The target was a Sel1 repeat family protein from Gammaproteobacteria, possibly one domain of a longer chain.

Target sequence: MIADSINNECSMIARFSFRAANRIIDIQNQRGRIYPSRFSLKMLQYSADHGHLSAMSQLGCLLYRSGVGRAVKRSGLEYIRMAAKAGDTEAQFQLGKAYFDGSLTHQDSKAATHWLALAADRGHAQAAEVLSECRREDEAGNSSPVALA

Starting minibinder: MTREEIRAILEEELDETVEEDGVEIDEETREKIIEMIMEYVDEAEEFDDEDWLEIQAENAAGFGFPPGMSDEAINARYDEMDAEWDADREANQ

Every structure and every outcome described here was calculated by computer; none was measured in a laboratory.

The first mutant was compared with the starting design, which served as the incumbent, the best design so far. It carried two changes in the binder's fourth helix, D82->Q and W85->E. D82 had formed a salt bridge with the target's R74, hydrogen-bonded to T105 and touched H106, while W85 had lain across a broad patch including R74, L77, E78 and Y99. The mutant ranked level with the incumbent, which was kept. Both new side chains hydrogen-bonded to the target's Y99, and these polar contacts may have offset the lost salt bridge and aromatic surface.

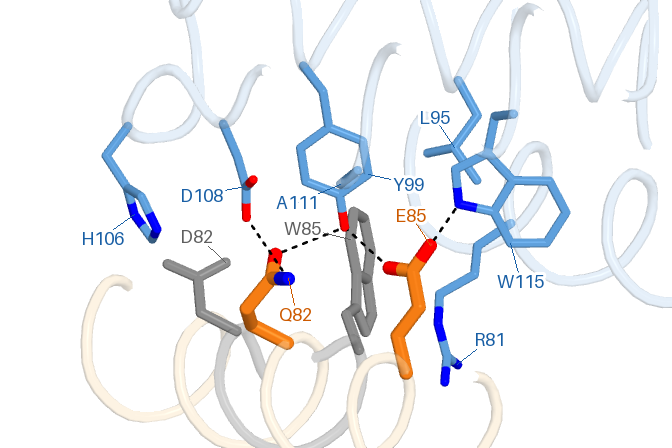
Close-up of D82->Q and W85->E, with the old side chains in gray, the new ones in orange and target residues, including R81, Y99, H106 and D108, in blue. Here and below, any dashes link polar atoms that lie close in one sampled model; some don't hold up in repeat predictions, and the text doesn't count them.

The second mutant combined E24->K, in the loop after helix 1, with D86->S in helix 4. E24 had made no lasting contact with the target, and D86 had sat near the target's D108, a residue of the same negative charge. Predicted affinity was essentially unchanged, so neither change was kept. K24 and S86 both lacked steady partners. Serine removed a likely repulsion, but that repulsion was probably too weak to matter much.

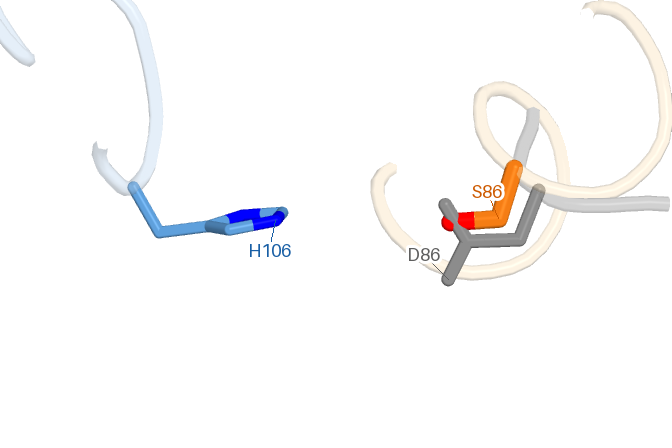
Close-up of D86->S, with the target's H106.

Three changes came together in the third mutant: E24->D in the same loop, and N75->V and D82->E in helix 4. E24 had no partner on the target, N75 had hydrogen-bonded to the target's R70, and D82 had its contacts with R74, T105 and H106. The mutant was predicted to bind about as tightly as the incumbent, which stayed in place. E82 kept the salt bridge with R74 and the hydrogen bond to T105, as might be expected of a side chain with the same charge, whereas V75 and D24 touched nothing steadily.

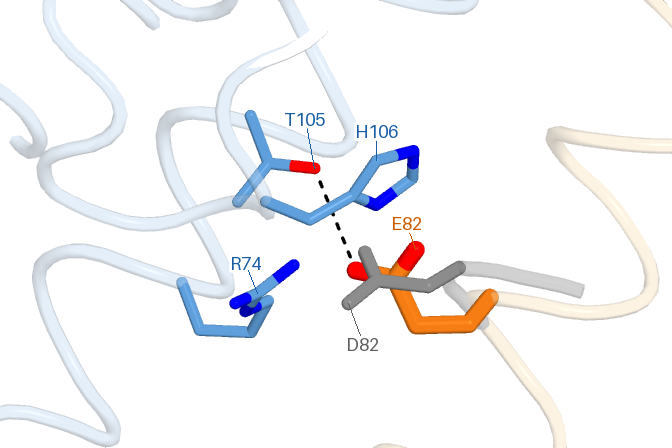
Close-up of D82->E, with the target's R74, T105 and H106.

In the fourth mutant, I37->G fell in helix 2 and F63->R in the loop before helix 4. I37 had been buried against the target's F16, F39 and M43; F63 had rested on S75, E78, Y79 and M82. This mutant ranked better than the starting design and became the incumbent, so G37 and R63 were both carried forward. R63 formed a salt bridge with the target's D49 while still touching S75 and Y79, and this pairing of opposite charges may have helped. G37 lost all its contacts, and nothing in the interface shows why that loss was affordable.

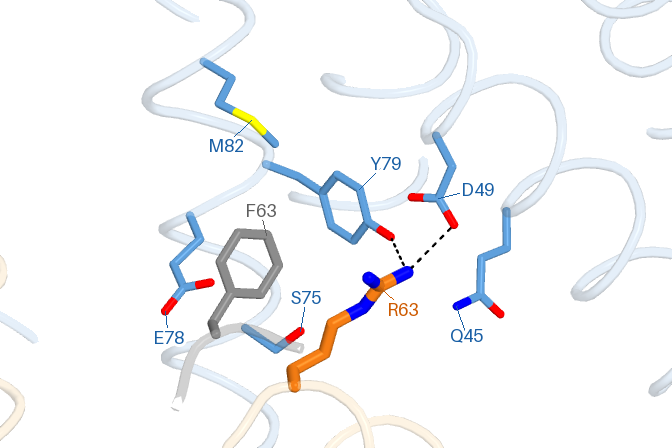
Close-up of F63->R, with the target's D49, S75, E78, Y79 and M82 among the residues drawn.

The fifth mutant paired E13->Y in helix 1 with Y40->L in helix 2. E13 had made salt bridges with the target's R19 and R23 and had also lain against F16 and A20, while Y40 had touched F39 and K42. The pair was predicted to weaken binding severely, and the incumbent stood. Y13 still leaned on F16, R19 and R23 but could not pair with their charges, and the neighboring E12 lost its own salt bridge with R23. L40 exchanged F39 for M43. The missing negative charge beside two arginines is the likelier cause, though the two changes were not separated.

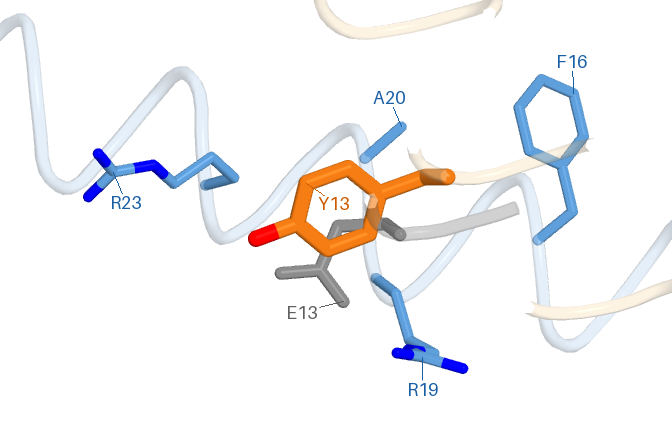
Close-up of E13->Y, with the target's F16, R19, A20 and R23.

Y40->N in helix 2 and Y78->A in helix 4 made up the sixth mutant. Y40 had touched the target's F39 and K42, and Y78 had rested on R74. The complex was predicted to be neither stabilized nor destabilized to any real degree, and both changes were dropped. N40 only grazed F39 and K42, while A78, though much smaller, remained against R74. W85 gained a hydrogen bond to the target's Y99, which may have made up for some of the lost surface.

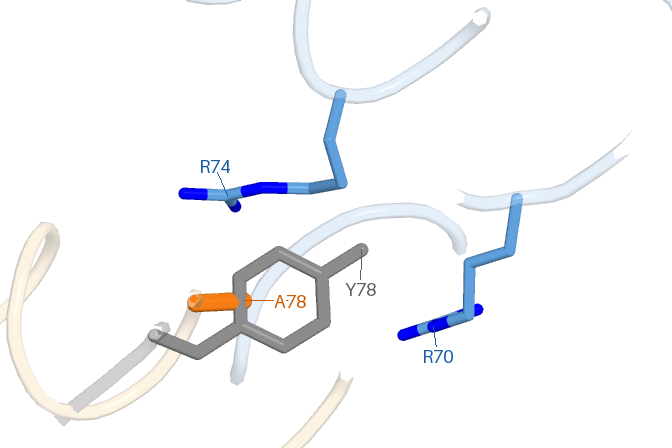
Close-up of Y78->A, with the target's R70 and R74.

The seventh mutant carried M1->I at the start of the chain, E20->K near the end of helix 1 and E84->Q in helix 4. M1 had covered the target's I27 and Q28, E20 had formed a salt bridge with R19, and E84 had only brushed R81. Its ranking matched the incumbent's, which was retained. I1 kept both of its predecessor's contacts, as a similarly greasy side chain might. K20 now faced R19 with the same positive charge, a poor match that was evidently tolerated in this combination, and Q84 had no steady partner.

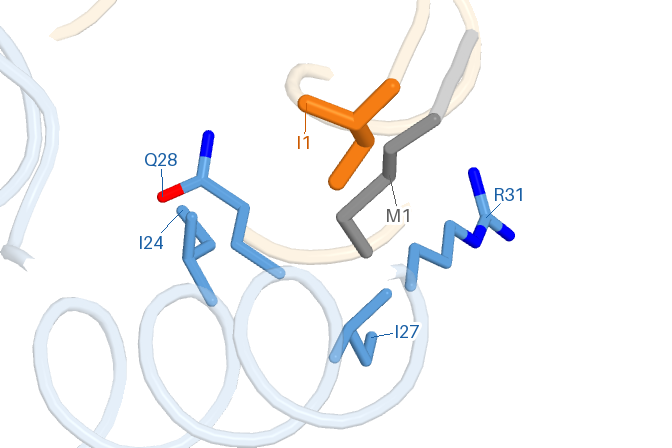
Close-up of M1->I, with the target's I24, I27, Q28 and R31.

In the eighth mutant, L14->N and E20->Q altered helix 1 while Y78->N altered helix 4. L14 had been set against the target's M12 and F16, E20 had been paired with R19, and Y78 had touched R74. The mutant was predicted to bind more weakly than the incumbent, and all three changes were discarded. N14 kept F16 but lost M12, Q20 no longer formed a salt bridge with R19, and N78 still reached R74. Placing a polar asparagine against greasy residues may have contributed, but the three effects cannot be told apart.

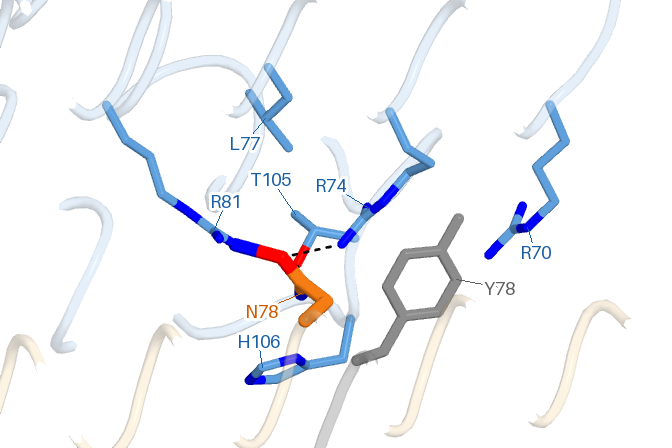
Close-up of Y78->N, with target residues including R70, R74, L77 and R81.

The ninth mutant joined V41->A in helix 2 to E58->K in helix 3. V41 had made only slight contact with the target's F39, and E58 had formed a salt bridge with R38. Predicted affinity increased, and this mutant became the incumbent, adding A41 and K58 to the earlier G37 and R63. The binder shifted on the target: A41 now sat firmly against F39, and the binder's E43 gained a salt bridge with K42. The smaller alanine may have allowed a closer fit there. K58 had no lasting contact, so the benefit cannot be assigned to either change.

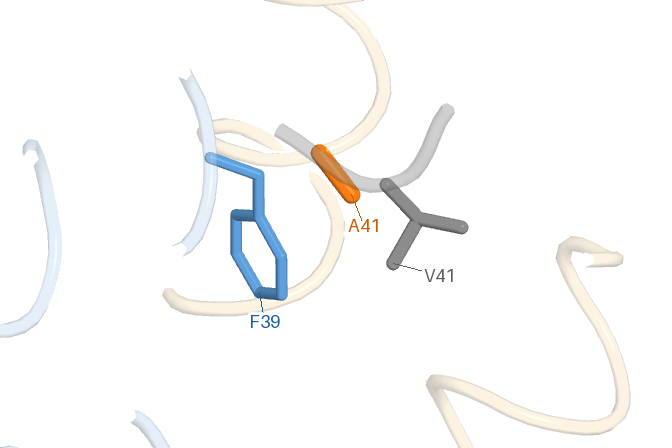
Close-up of V41->A, with the target's F39.

The tenth mutant brought together I9->F in helix 1, L53->I in helix 3 and R89->K in helix 4. I9 had nestled among the target's R23, I24 and I27; L53 had touched Y35, S66 and G67; R89 had formed a salt bridge with D108 and a hydrogen bond to Y99. The mutant ranked far worse, leaving the incumbent in place. With the binder shifted, F9 lost I27, I53 kept only Y35, and K89 left D108 and merely grazed H114. E5 and E12 also lost their salt bridges with R31 and R23. The bulk of phenylalanine may have upset the helix 1 contacts, but the loss of the D108 salt bridge is an equally plausible cause.

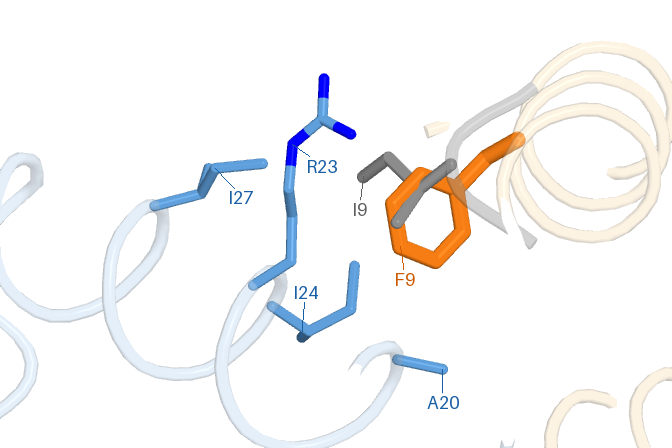
Close-up of I9->F, with the target's A20, R23, I24 and I27.

I6->V in helix 1 and Y78->I in helix 4 formed the eleventh mutant. I6 had rested on the target's F39, and Y78 on A71 and R74. Together they were predicted to destabilize the complex, and neither was adopted. V6 still touched F39 and I78 still touched R74, though A71 was lost and the binder moved. D51 even gained a salt bridge with the target's R38. The contacts do not clearly explain the decline; slightly less greasy surface at both positions is one possibility.

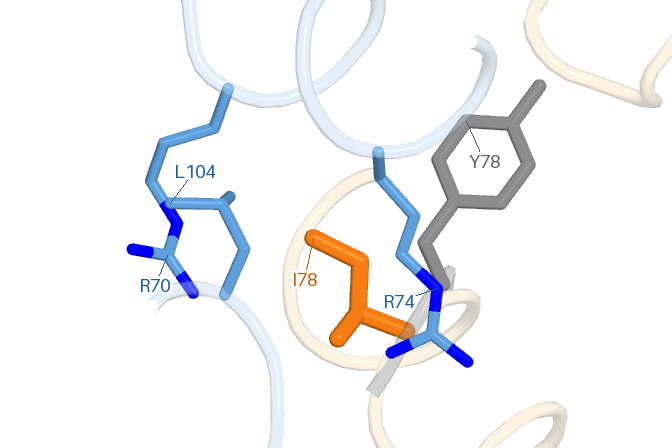
Close-up of Y78->I, with the old binder laid onto the new pose and the target's R70, R74 and L104.

The twelfth mutant had A61->Q in the loop after helix 3 and N92->W near the end of the chain. A61 had lightly touched the target's A71, and N92 its K85. Despite the size of the second change, the mutant ranked on a par with the incumbent, which was not replaced. W92 spread over the target's Y99, A111, H114 and W115, while Q61 found no steady partner. Added aromatic contact at this edge of the interface apparently brought little net gain.

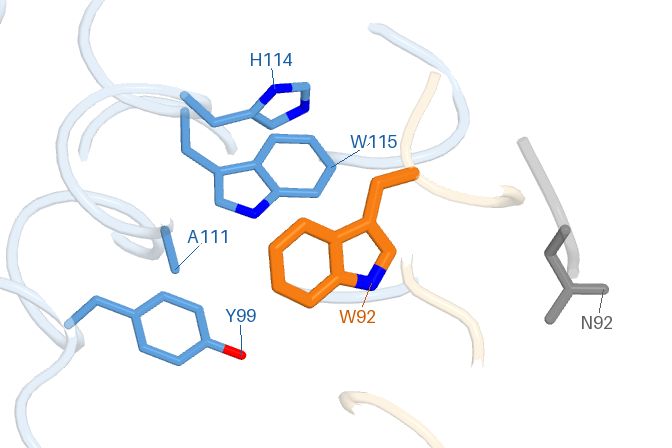
Close-up of N92->W, with the old binder laid onto the new pose and the target's Y99, A111, H114 and W115.

L14->V in helix 1 and D79->Y in helix 4 were tested in the thirteenth mutant. L14 had covered the target's M12 and F16, and D79 had formed a salt bridge with R70. Predicted affinity barely moved, and the incumbent was kept. V14 held on to F16 alone. Y79 turned to other neighbors, touching G102, S103 and L104 and hydrogen-bonding to the backbone of S103. The binder also shifted, and these new contacts may have balanced the lost charge pairing.

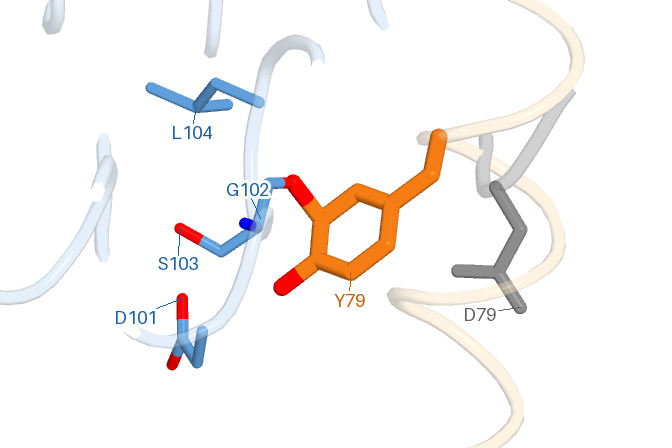
Close-up of D79->Y, with the old binder laid onto the new pose and the target's D101, G102, S103 and L104.

The fourteenth mutant made two small changes in helix 4, N75->D and N92->Q. N75 had brushed the target's R70, and N92 its K85. No meaningful difference from the incumbent was predicted, so the asparagines stayed. D75 formed a salt bridge with R70, as its negative charge would suggest, and Q92 grazed K85 much as before. The new salt bridge may have added little because R70 already had acidic partners on the binder, D79 and D82.

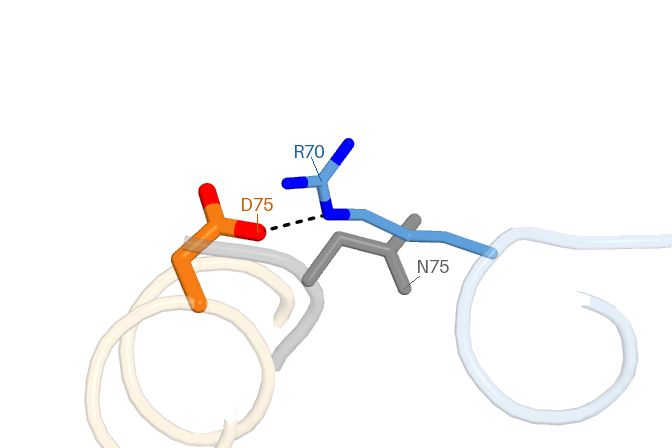
Close-up of N75->D, with the old binder laid onto the new pose and the target's R70.

In the fifteenth mutant, E16->L in helix 1 accompanied Y78->L in helix 4. E16 had formed a salt bridge with the target's R19, and Y78 had rested on A71 and R74. The mutant was predicted to bind as well as the incumbent but no better, and it was set aside. L16 only skimmed R19, while L78 lay against R70 and R74. The lost salt bridge may have been cushioned by E13 and E20, which also faced R19.

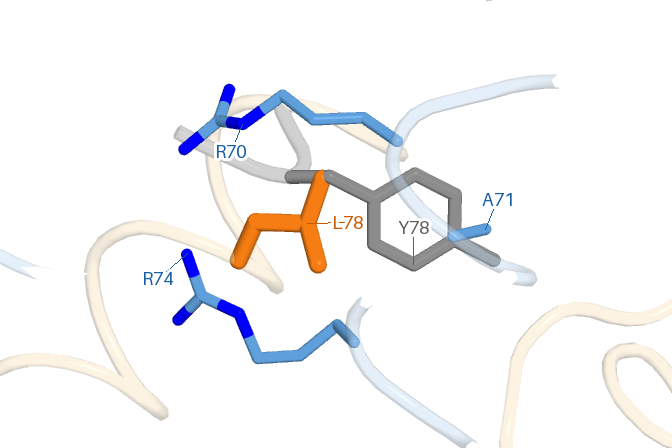
Close-up of Y78->L, with the target's R70, A71 and R74.

The sixteenth mutant combined Y40->A in helix 2 with Y78->W and D82->W in helix 4. Y40 had covered the target's F39, K42, M43 and Y46; Y78 had touched A71 and R74; D82 had formed salt bridges with R70 and R74. Predicted affinity decreased, and none of the three was kept. A40 was left with faint contacts to F39 and K42. As the binder shifted, W78 settled on Y35 and G67, and W82 on L63 and V72. The new aromatic contacts apparently did not repay the lost charge pairing and the lost surface at position 40.

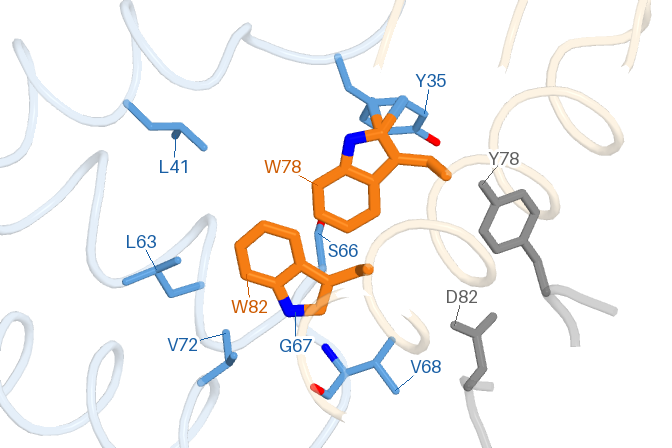
Close-up of Y78->W and D82->W, with the old binder laid onto the new pose and target residues including Y35, L63, G67 and V72.

The seventeenth mutant carried I33->W and Y40->M in helix 2 and E90->A in helix 4. I33 had touched the target's I13 and F16, Y40 had covered F39, K42, M43 and Y46, and E90 had no steady contact. The mutant ranked better and replaced the incumbent, so W33, M40 and A90 joined the changes already carried. W33 sat against M12 and I13, M40 kept every contact of the old tyrosine, and the binder's M36 gained I13. A larger greasy surface around M12 and I13 may have helped, though no single change can be given the credit. A90 touched nothing.

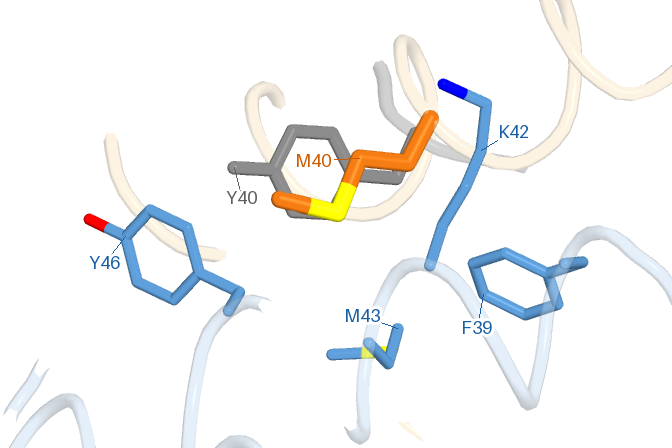
Close-up of Y40->M, with the target's F39, K42, M43 and Y46.

The eighteenth mutant changed two positions in helix 1, I9->Y and E13->L. I9 had fitted among the target's R23, I24 and I27, and E13 had paired with R19 and R23 while touching F16 and A20. The complex was predicted to be strongly destabilized, and the incumbent remained. Y9 kept only I27, and L13 kept A20 and R23 without any salt bridge. E16 also lost its pairing with R19, and M1 its contacts with I27 and Q28. Removing the negative charge of E13 probably hurt, but the change at I9 may have hurt as well.

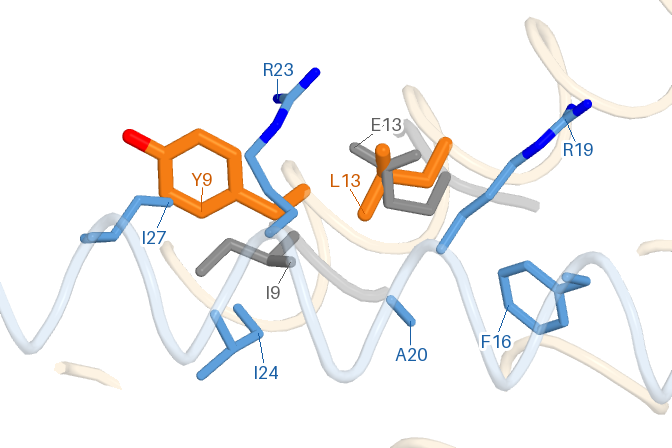
Close-up of I9->Y and E13->L, with the target's F16, R19, A20, R23, I24 and I27.

The overall best design was therefore the seventeenth mutant, which ranked far better than the starting design and differed from it by I37->G, V41->A, F63->R, E58->K, I33->W, Y40->M and E90->A.

Final binder: MTREEIRAILEEELDETVEEDGVEIDEETREKWIEMGMEMADEAEEFDDEDWLEIQAKNAAGRGFPPGMSDEAINARYDEMDAEWDADRAANQ

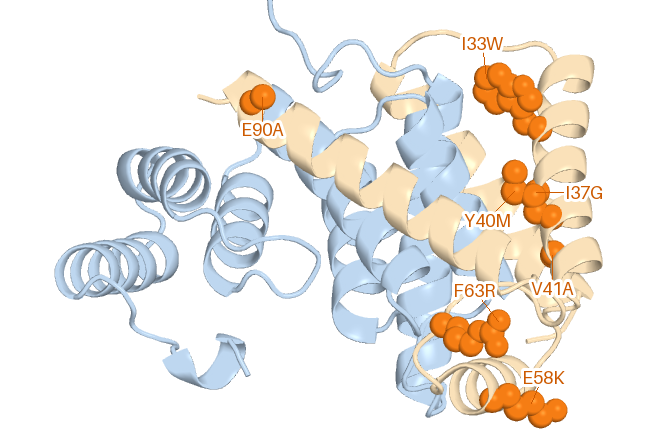
The whole final complex, with the target in pale blue, the binder in pale orange and the side chains that differ from the start as orange spheres.

Taken together, the predictions favor a binder whose first helix presents acids to the target's row of arginines. In the final model, E5 paired with R31, E12 with R23, E13 with R19 and R23, E16 with R19, E20 with R15 and R19, and D21 with R15. E13 appeared the most important: both mutants that replaced it, with tyrosine or leucine, fell far behind, although each carried a second change. E16 and E20 seemed more forgiving, since E16->L and E20->K each appeared in a mutant that held level.

Between these acids, the predictions favor greasy side chains of fitting size. I9 belonged against R23, I24 and I27, and both mutants with an aromatic ring there did far worse, again alongside other changes. L10 and L14 faced F16; valine at position 14 was tolerated in its pairing, while asparagine appeared in a weaker mutant. In helix 2, W33 covered M12 and I13, M40 covered F39, K42, M43 and Y46, and A41 fitted against F39. At position 40, methionine was the only replacement found in an improved mutant, and asparagine was merely tolerated.

The fourth helix looked more adaptable. Position 78 accepted alanine or leucine in mutants that held level, and position 82 accepted glutamate or glutamine, but the mutant placing tryptophan at both did worse. An acid at 82 still suits R70 and R74, and R89 is best kept opposite D108, since its only replacement, lysine, came in a mutant that ranked far worse. Above all, the predictions advise against trading the acid at E13 for a neutral side chain, forcing a ring into the place of I9, or expecting extra aromatic surface to make up for lost charge pairing.